Interviewer: The target is phosphonoacetate hydrolase: MEVKDSNGNLLNDGDSVTVIKDLKVRGSSGVIKRGTMVRNIRLTDFEGEVEGKVEKTMMVLKTEFLKKA

The starting nanobody, numbered sequentially along its chain, is: QLQLVESGGGLVQAGGSLRLSCTASGSADRMGWFRQGPGKEREFVAYIYLRDGKTYYADSVKGRFTISRDNAKNTLYLQMNSLKSEDTAVYYCAADLSLGDVMIRVWGKGTRVTVSS

This is the structural model for those sequences.
């Protein structure tokens, strides 16, 4: 199974990615801004997703919204 | 706020079986099991999507573990067969909830499984 960013580049555990658009977070007053870097990502067994820590919270992020840094 | 309560852990001989349960206080998009063995990082075990019932397993447990869900009781199960000493770990129930464009993962407190030789 391969996990790829929005441009088709391969992602692996420990990679850094940037968010390519503002991402809404329901139940929060904020958004994850375009350009935000998420370091030290982790792959799961699911295509199209990675885990990453954003402002102290572990989140599942869709790779279609991410670009390899 | 979603809460997860695990049960079913214990001491079992190698080759034996255990069934873990996780009761959820509300809905999630998918639920699963992770485990953390002594001196190791937490690792994926199994997941189930609640809408369509698709399941996914780590290679290390395929053929031995089965994840399932009782929607009426809002309860997730992990049937663990042919247990090995390397299956010794604290097992955590997890649930993923959509929050707009992201999901967050909610964790249970864990239930301890010890497999003795």
């Amino acid at each position: 199974m391969e996990v790829k960013d929005s441009n088709g580049n391969l992602l692996n555990d420990g990679d850094s990615v940037t968010v390519i658009k503002d991402l809404k977070v329901r139940g929060s007053s904020g958004v994850i801004k375009r350009g935000t870097m998420v370091r030290n990502i982790r792959l799961t067994d699911f295509e199209g997703e990675v885990e990453g820590k954003v402002e102290k919270t572990m989140m599942v992020l869709k790779t279609e919204f991410l670009k390899k840094a | 706020q979603l809460q997860l309560v695990e049960s079913g852990g214990g001491l079992v001989q190698a080759g034996g079986s255990l069934r873990l349960s996780c009761t959820a206080s509300g809905s999630a998009d998918r639920m699963g099991w992770f485990r953390q063995g002594p001196g190791k990082e937490r690792e994926f075990v199994a997941y189930i999507y609640l809408r369509d019932g698709k399941t996914y397993y780590a290679d290390s447990v395929k053929g031995r573990f089965t994840i399932s869900r009782d929607n009426a009781k809002n309860t997730l199960y992990l049937q663990m067969n042919s247990l090995k000493s390397e299956d010794t770990a604290v097992y955590y129930c997890a649930a993923d909830l959509s929050l707009g464009d992201v999901m967050i993962r909610v964790w249970g407190k864990g239930t301890r499984v010890t497999v003795s030789s």

Designer: All structures and changes in binding here are predictions, not measurements.

Interviewer: How does the binder fare with S98F, M103Y and I104E?

Designer: It ranks far better and becomes the incumbent. Phe98 gains a backbone hydrogen bond to target Arg26, Glu104 settles against target Thr57, and Tyr103 keeps methionine's packing and backbone bond with target Val60. Binder Arg105 now pairs backbones with target Met58, and binder Arg42 forms a salt bridge with target Glu51, though binder Val102 leaves target Val25. The added bonds plausibly help, but no single mutation can take the credit.

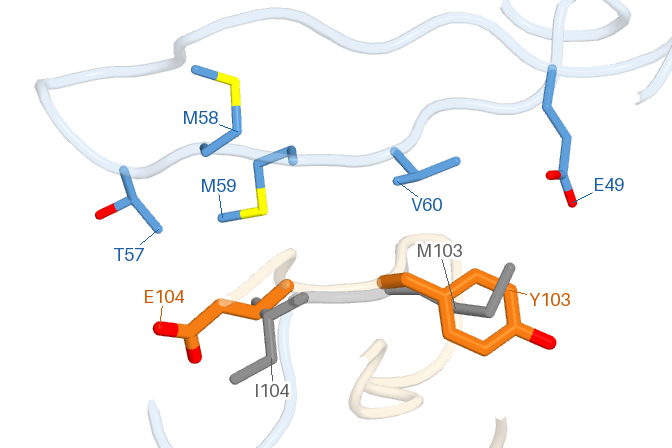
M103Y and I104E near target Thr57, Met58 and Val60, with old side chains gray, new ones orange and target residues blue. In every panel, a dashed line is a polar contact in that particular model; the text counts only contacts that most of the models share.

Interviewer: From there, what about Y47F, Y103M and E104S?

Designer: The prediction is about level, so the incumbent stays. Phe47 still meets target Phe46 and Met103 holds target Val60, while Ser104 gives up target Thr57. Neither Tyr103 nor Glu104 seems indispensable to the binder.

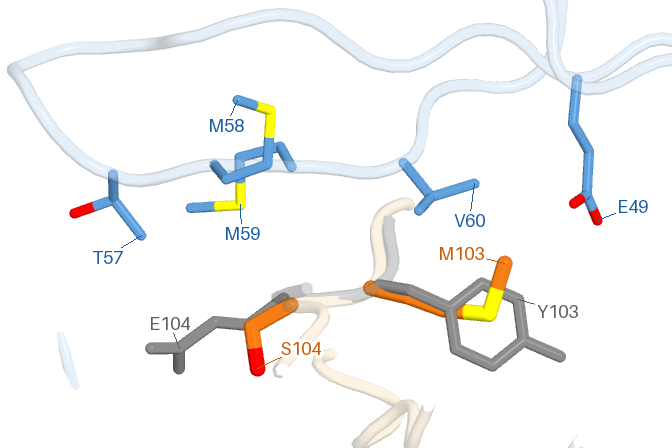
Y103M and E104S beside target Thr57, Met58 and Val60.

Interviewer: And R30Y, Y49L and Y103F together?

Designer: That variant comes out far behind, with no reliable placement on the target. It removes the arginine that pairs with target Glu49 and alters the residues lying against target Phe46 and Val60. Any of these could be responsible.

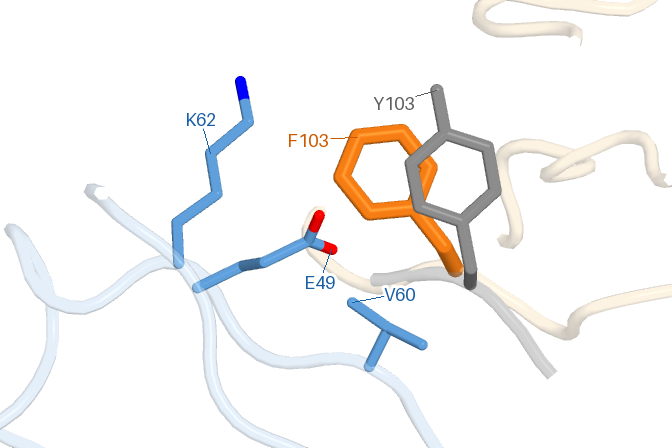
Y103F with target Glu49, Val60 and Lys62.

Interviewer: What does Y49L do alone?

Designer: It ranks about the same and is not kept. Leucine loses the tyrosine's contact with target Phe46, so that contact looks dispensable. This shifts suspicion for the previous result toward R30Y or Y103F.

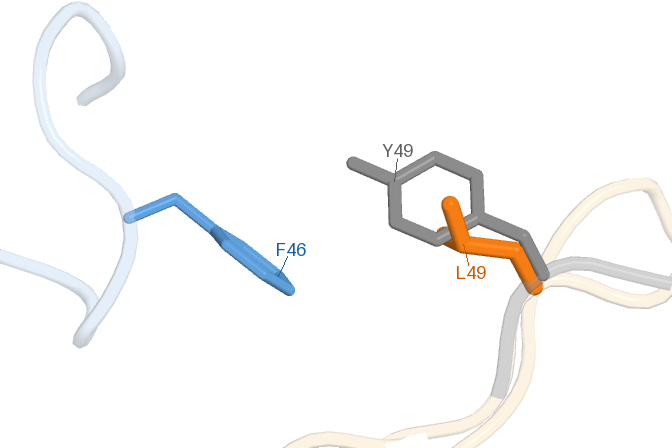
Y49L next to target Phe46.

Interviewer: How about E104Q?

Designer: It roughly ties with the incumbent, which stays. Glutamine rests on target Thr57 as glutamate does. The two are similar in shape, so the negative charge appears to add little here.

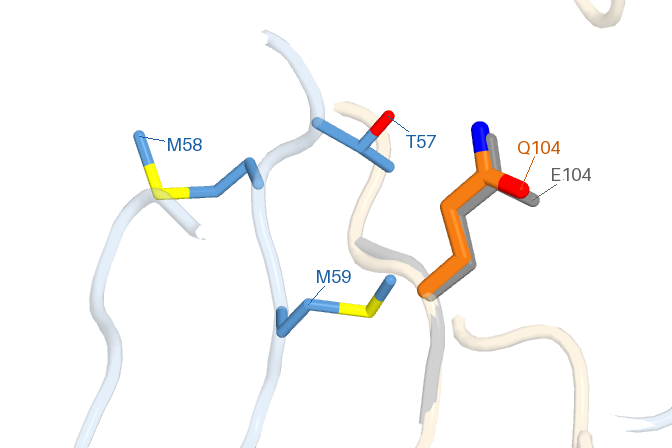
E104Q alongside target Thr57, Met58 and Met59.

Interviewer: What happens with R30L and F98E?

Designer: The pair ranks far worse, and the bound arrangement becomes uncertain. Leucine cannot reproduce binder Arg30's salt bridge to target Glu49. Glutamate could in principle keep the backbone bond to target Arg26, but it replaces an aromatic ring with a charge. The effects cannot be separated.

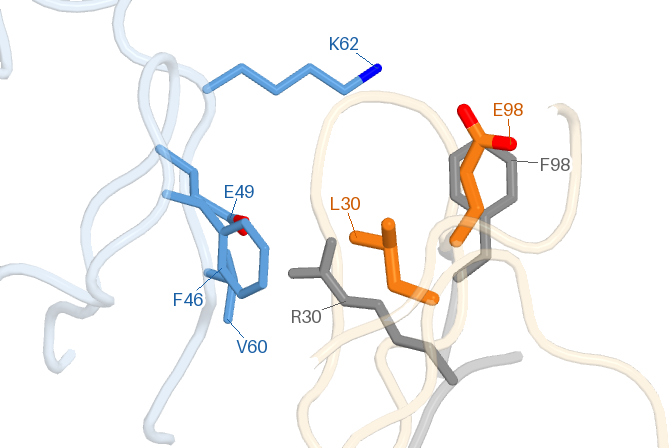
R30L and F98E with target Phe46, Glu49, Val60 and Lys62.

Interviewer: And Y103F with R105K?

Designer: Far behind, without a convincing complex. The incumbent's Arg105 pairs with target Glu51, bonds to the backbone of target Met58 and lies across both that residue and target Val60. Lysine keeps the charge but lacks arginine's broad, flat tip, which may matter, although Y103F could also be the cause.

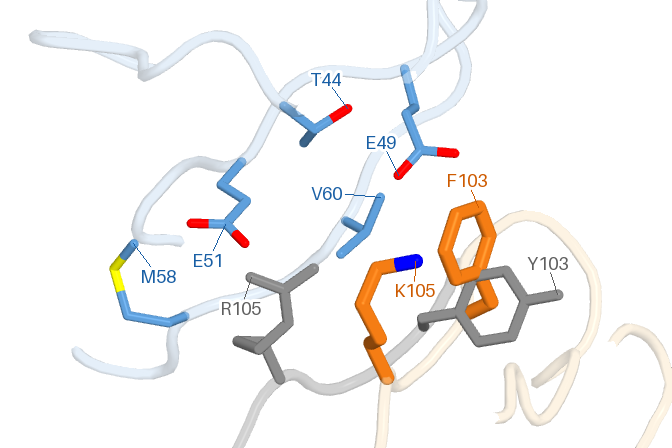
Y103F and R105K near target Glu49, Glu51, Met58 and Val60.

Interviewer: Where do D101Q and R105M land?

Designer: They rank far worse, and the binder's position is unresolved. Methionine cannot form the salt bridge to target Glu51. Glutamine lengthens and neutralizes binder Asp101, which hydrogen-bonds to the backbone of target Lys24 and nestles against target Leu23 and Phe65. Either change might be costly.

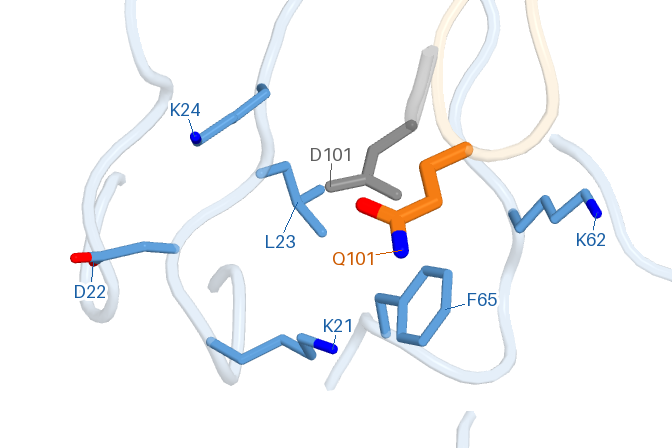
D101Q among target Lys21, Leu23, Lys24 and Phe65.

Interviewer: What about Y47F with L97I?

Designer: This variant comes out ahead and is the new incumbent. Phe47 lies against target Phe46 as tyrosine does, and neither leucine nor isoleucine at binder position 97 touches the target consistently. The contacts do not explain the gain.

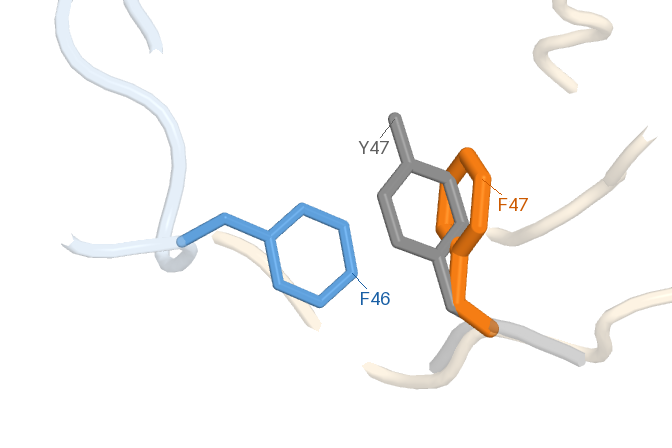
Y47F beside target Phe46.

Interviewer: On that background, what do L99G, G100D and V102D do?

Designer: They put the design far behind, with no dependable binding geometry. Glycine removes the side chain covering target Val25, while Asp102 brings a charge to where valine meets target Leu23, Met59 and Leu61. Both seem ill suited to a hydrophobic patch, and replacing binder Gly100 may also restrict the loop's shape.

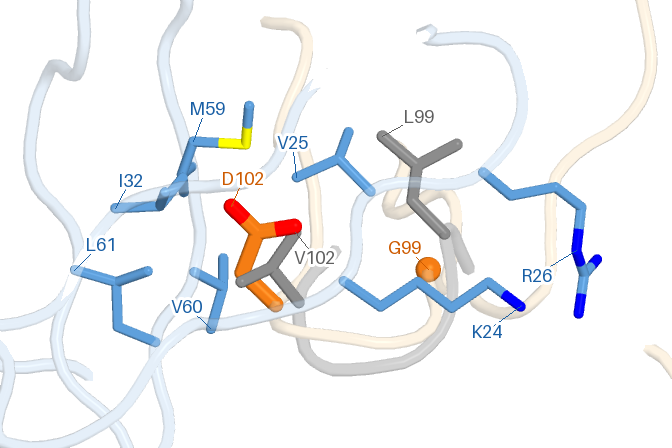
V102D and L99G, laid onto the earlier design's pose, near target Val25, Arg26, Met59 and Leu61.

Interviewer: How do Y49F, F98I and Y103F compare?

Designer: They rank far worse. Yet Phe49 contacts target Phe46, Ile98 makes a backbone hydrogen bond to target Arg26, and Phe103 holds target Val60. Binder Arg105 even regains the salt bridge to target Glu51, which this incumbent lacks. Nothing in those contacts accounts for the drop.

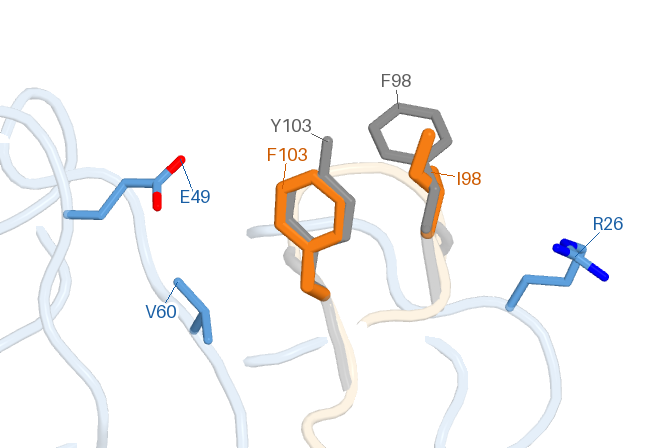
Y103F and F98I with target Arg26, Glu49 and Val60.

Interviewer: And R105L by itself?

Designer: It comes out far behind, and no trustworthy complex emerges. Here the incumbent's Arg105 lies along target Met58 and Val60 and pairs backbones with the former. Leucine is not an adequate substitute, which suggests that this site needs arginine's reach or charged tip as well as hydrophobic contact.

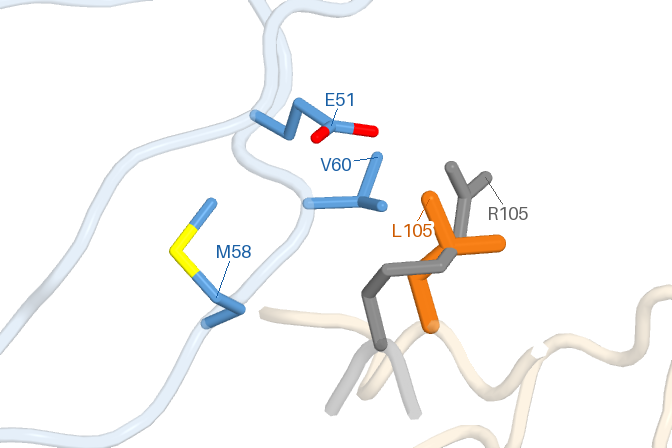
R105L near target Glu51, Met58 and Val60.

Interviewer: What comes of R30H, L99V and Y103F?

Designer: A far worse ranking, with the placement in doubt. Histidine is shorter than arginine and mostly neutral, so it probably loses the bridge to target Glu49. Valine may fall short of target Val25. Y103F again appears in a losing variant, but always in company, so its share is unknown.

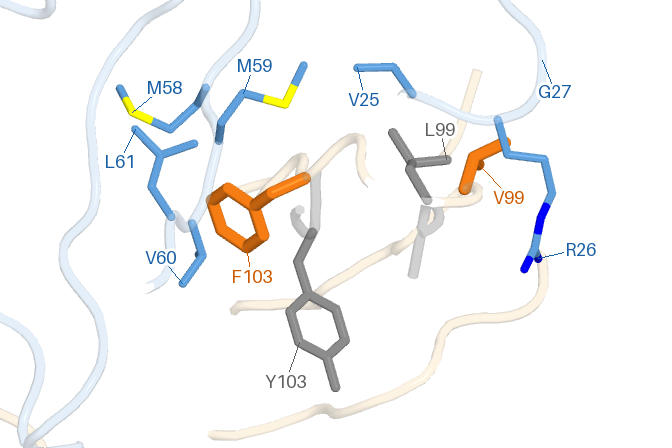
Y103F and L99V, superimposed on the earlier design's pose, with target Val25, Arg26 and Val60.

Interviewer: How does V102Q fare?

Designer: It ranks better and is carried forward. Valine touches target Leu23, Met59 and Leu61; glutamine keeps the last, reaches target Ile32 and hydrogen-bonds to the backbone of target Lys24. It seems to suit a spot where hydrophobic side chains border an available backbone group.

Other contacts shift too. Binder Leu99 picks up target Met59, and binder Asp101 and Arg105 gain salt bridges to target Lys21 and Glu51, respectively. In exchange, Asp101 loses its backbone pairing with target Lys24, and Arg105 its packing against target Met58.

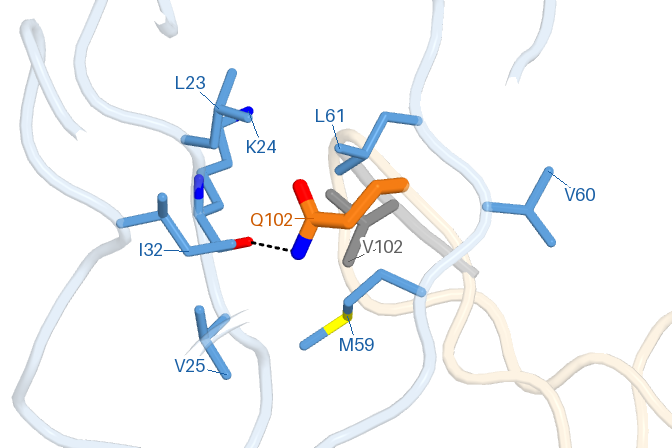
V102Q among target Leu23, Lys24, Ile32, Met59 and Leu61.

Interviewer: What about adding D96N and L99F?

Designer: That falls far behind the new incumbent and yields no clear docking arrangement. Binder Asp96 only grazes target Val60, whereas binder Leu99 fits against target Val25 and Met59 and pairs backbones with target Arg26. Phenylalanine may be too bulky there, though D96N could disturb the loop itself.

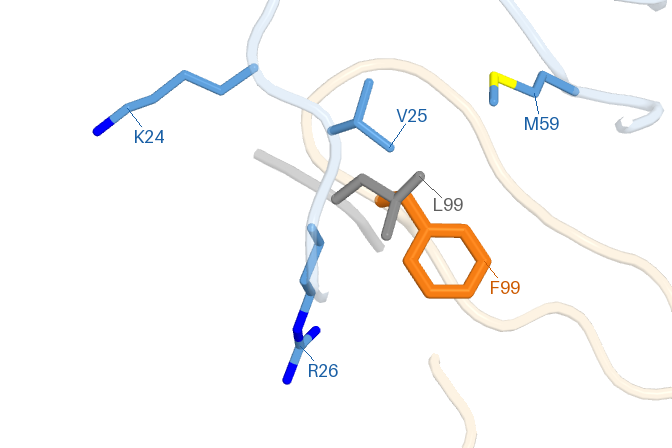
L99F beside target Val25, Arg26 and Met59.

Interviewer: And Y56L, F98Q and E104I?

Designer: The variant ranks far worse and cannot be placed reliably. In the incumbent, Tyr56 and Phe98 only brush target Phe46 and Arg26, respectively, and Glu104 rests on target Thr57. Such light contacts do not readily explain so large a loss.

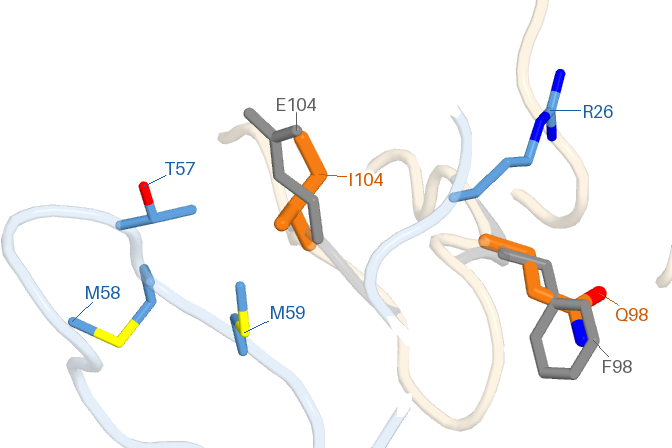
E104I and F98Q with target Arg26, Thr57 and Met58.

Interviewer: What does R30Y do on its own?

Designer: It comes out far behind, leaving the complex ill defined. Tyrosine has no positive charge to offer target Glu49. With the mutation isolated, and leucine and histidine also appearing here in losing variants, the lost salt bridge is a likely reason.

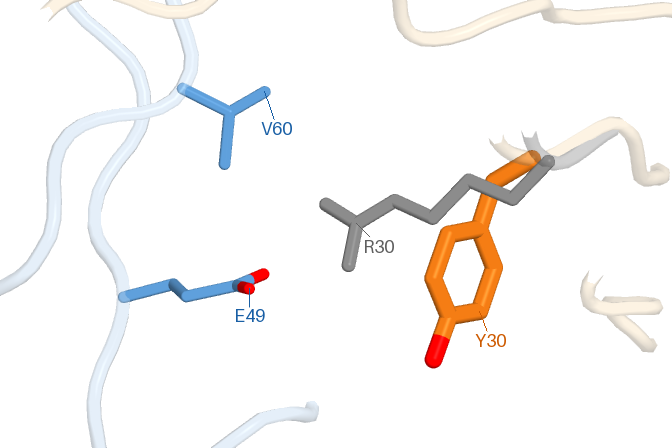
R30Y, laid onto the earlier design's pose, near target Glu49 and Val60.

Interviewer: How about F47D with D101Q?

Designer: Far worse in the ranking, with no credible bound position. Asp47 presents a charge to target Phe46 in place of an aromatic partner, and Gln101 cannot keep the salt bridge to target Lys21. Both are plausible costs.

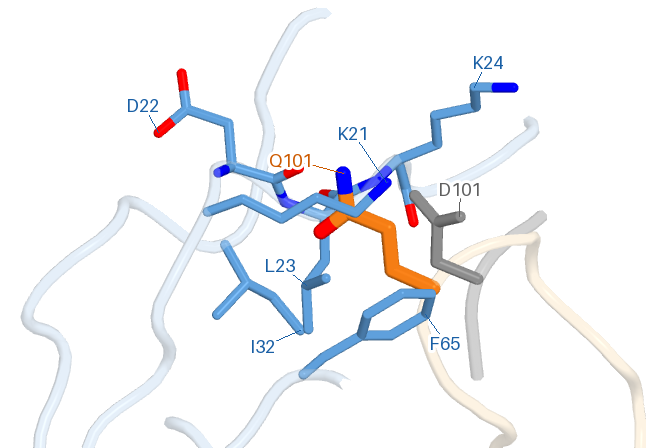
D101Q, overlaid on the earlier design's pose, among target Lys21, Leu23, Lys24 and Phe65.

Interviewer: And R30S with F47M?

Designer: The prediction puts it far behind, and how it would sit is unclear. Serine has neither the reach nor the charge to pair with target Glu49 as arginine does. Methionine stays hydrophobic but offers target Phe46 no ring, and its own effect is not isolated.

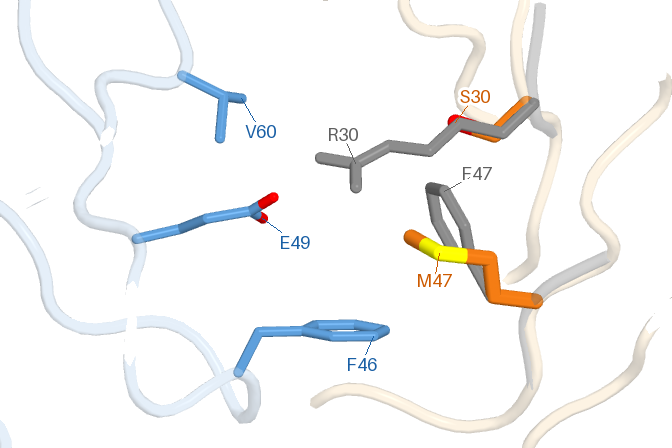
F47M and R30S, laid onto the earlier design's pose, with target Phe46, Glu49 and Val60.

Interviewer: Which design ranks best overall?

Designer: The one carrying Y47F, L97I, S98F, V102Q, M103Y and I104E, which ranks far better than the start and has a confidently predicted interface. Its sequence is: QLQLVESGGGLVQAGGSLRLSCTASGSADRMGWFRQGPGKEREFVAFIYLRDGKTYYADSVKGRFTISRDNAKNTLYLQMNSLKSEDTAVYYCAADIFLGDQYERVWGKGTRVTVSS

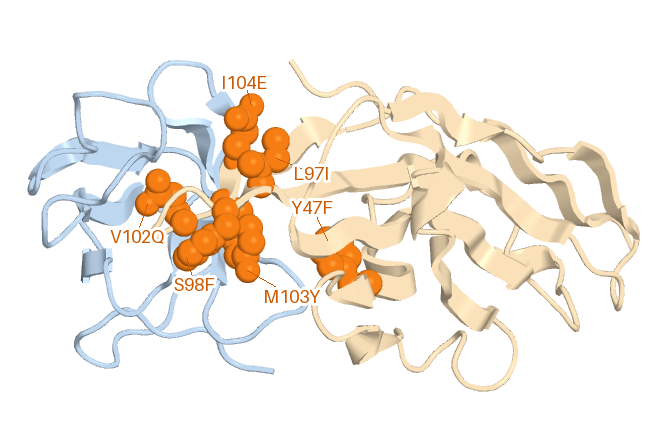
The whole final complex, with the target pale blue, the binder pale orange and side chains that differ from the start as orange spheres.

Interviewer: So what does this target want from a binder?

Designer: The predictions favor arginines at binder positions 30 and 105, facing target Glu49 and Glu51, and glutamine over valine at 102, where it combines packing with a hydrogen bond to the target's backbone. Single mutations support all three. They also favor a binder loop whose backbone pairs with target Arg26, Val60 and Met58, through positions 99, 103 and 105.

On the weaker evidence of combined mutations, the binder does best with an aromatic ring at 47 against target Phe46, leucine at 99 against target Val25 and Met59, aspartate at 101 beside target Lys21, and phenylalanine at 98. There is latitude elsewhere in the binder: 49 accepts leucine, 104 accepts glutamine, and 103 takes tyrosine or, in one combination, methionine.

The predictions argue against replacing either key arginine, or putting acidic side chains at binder positions 47 and 102, which face hydrophobic surfaces. Resizing binder Leu99 or using phenylalanine at 103 also calls for caution: every variant that does so ranks far worse, though neither change appears alone.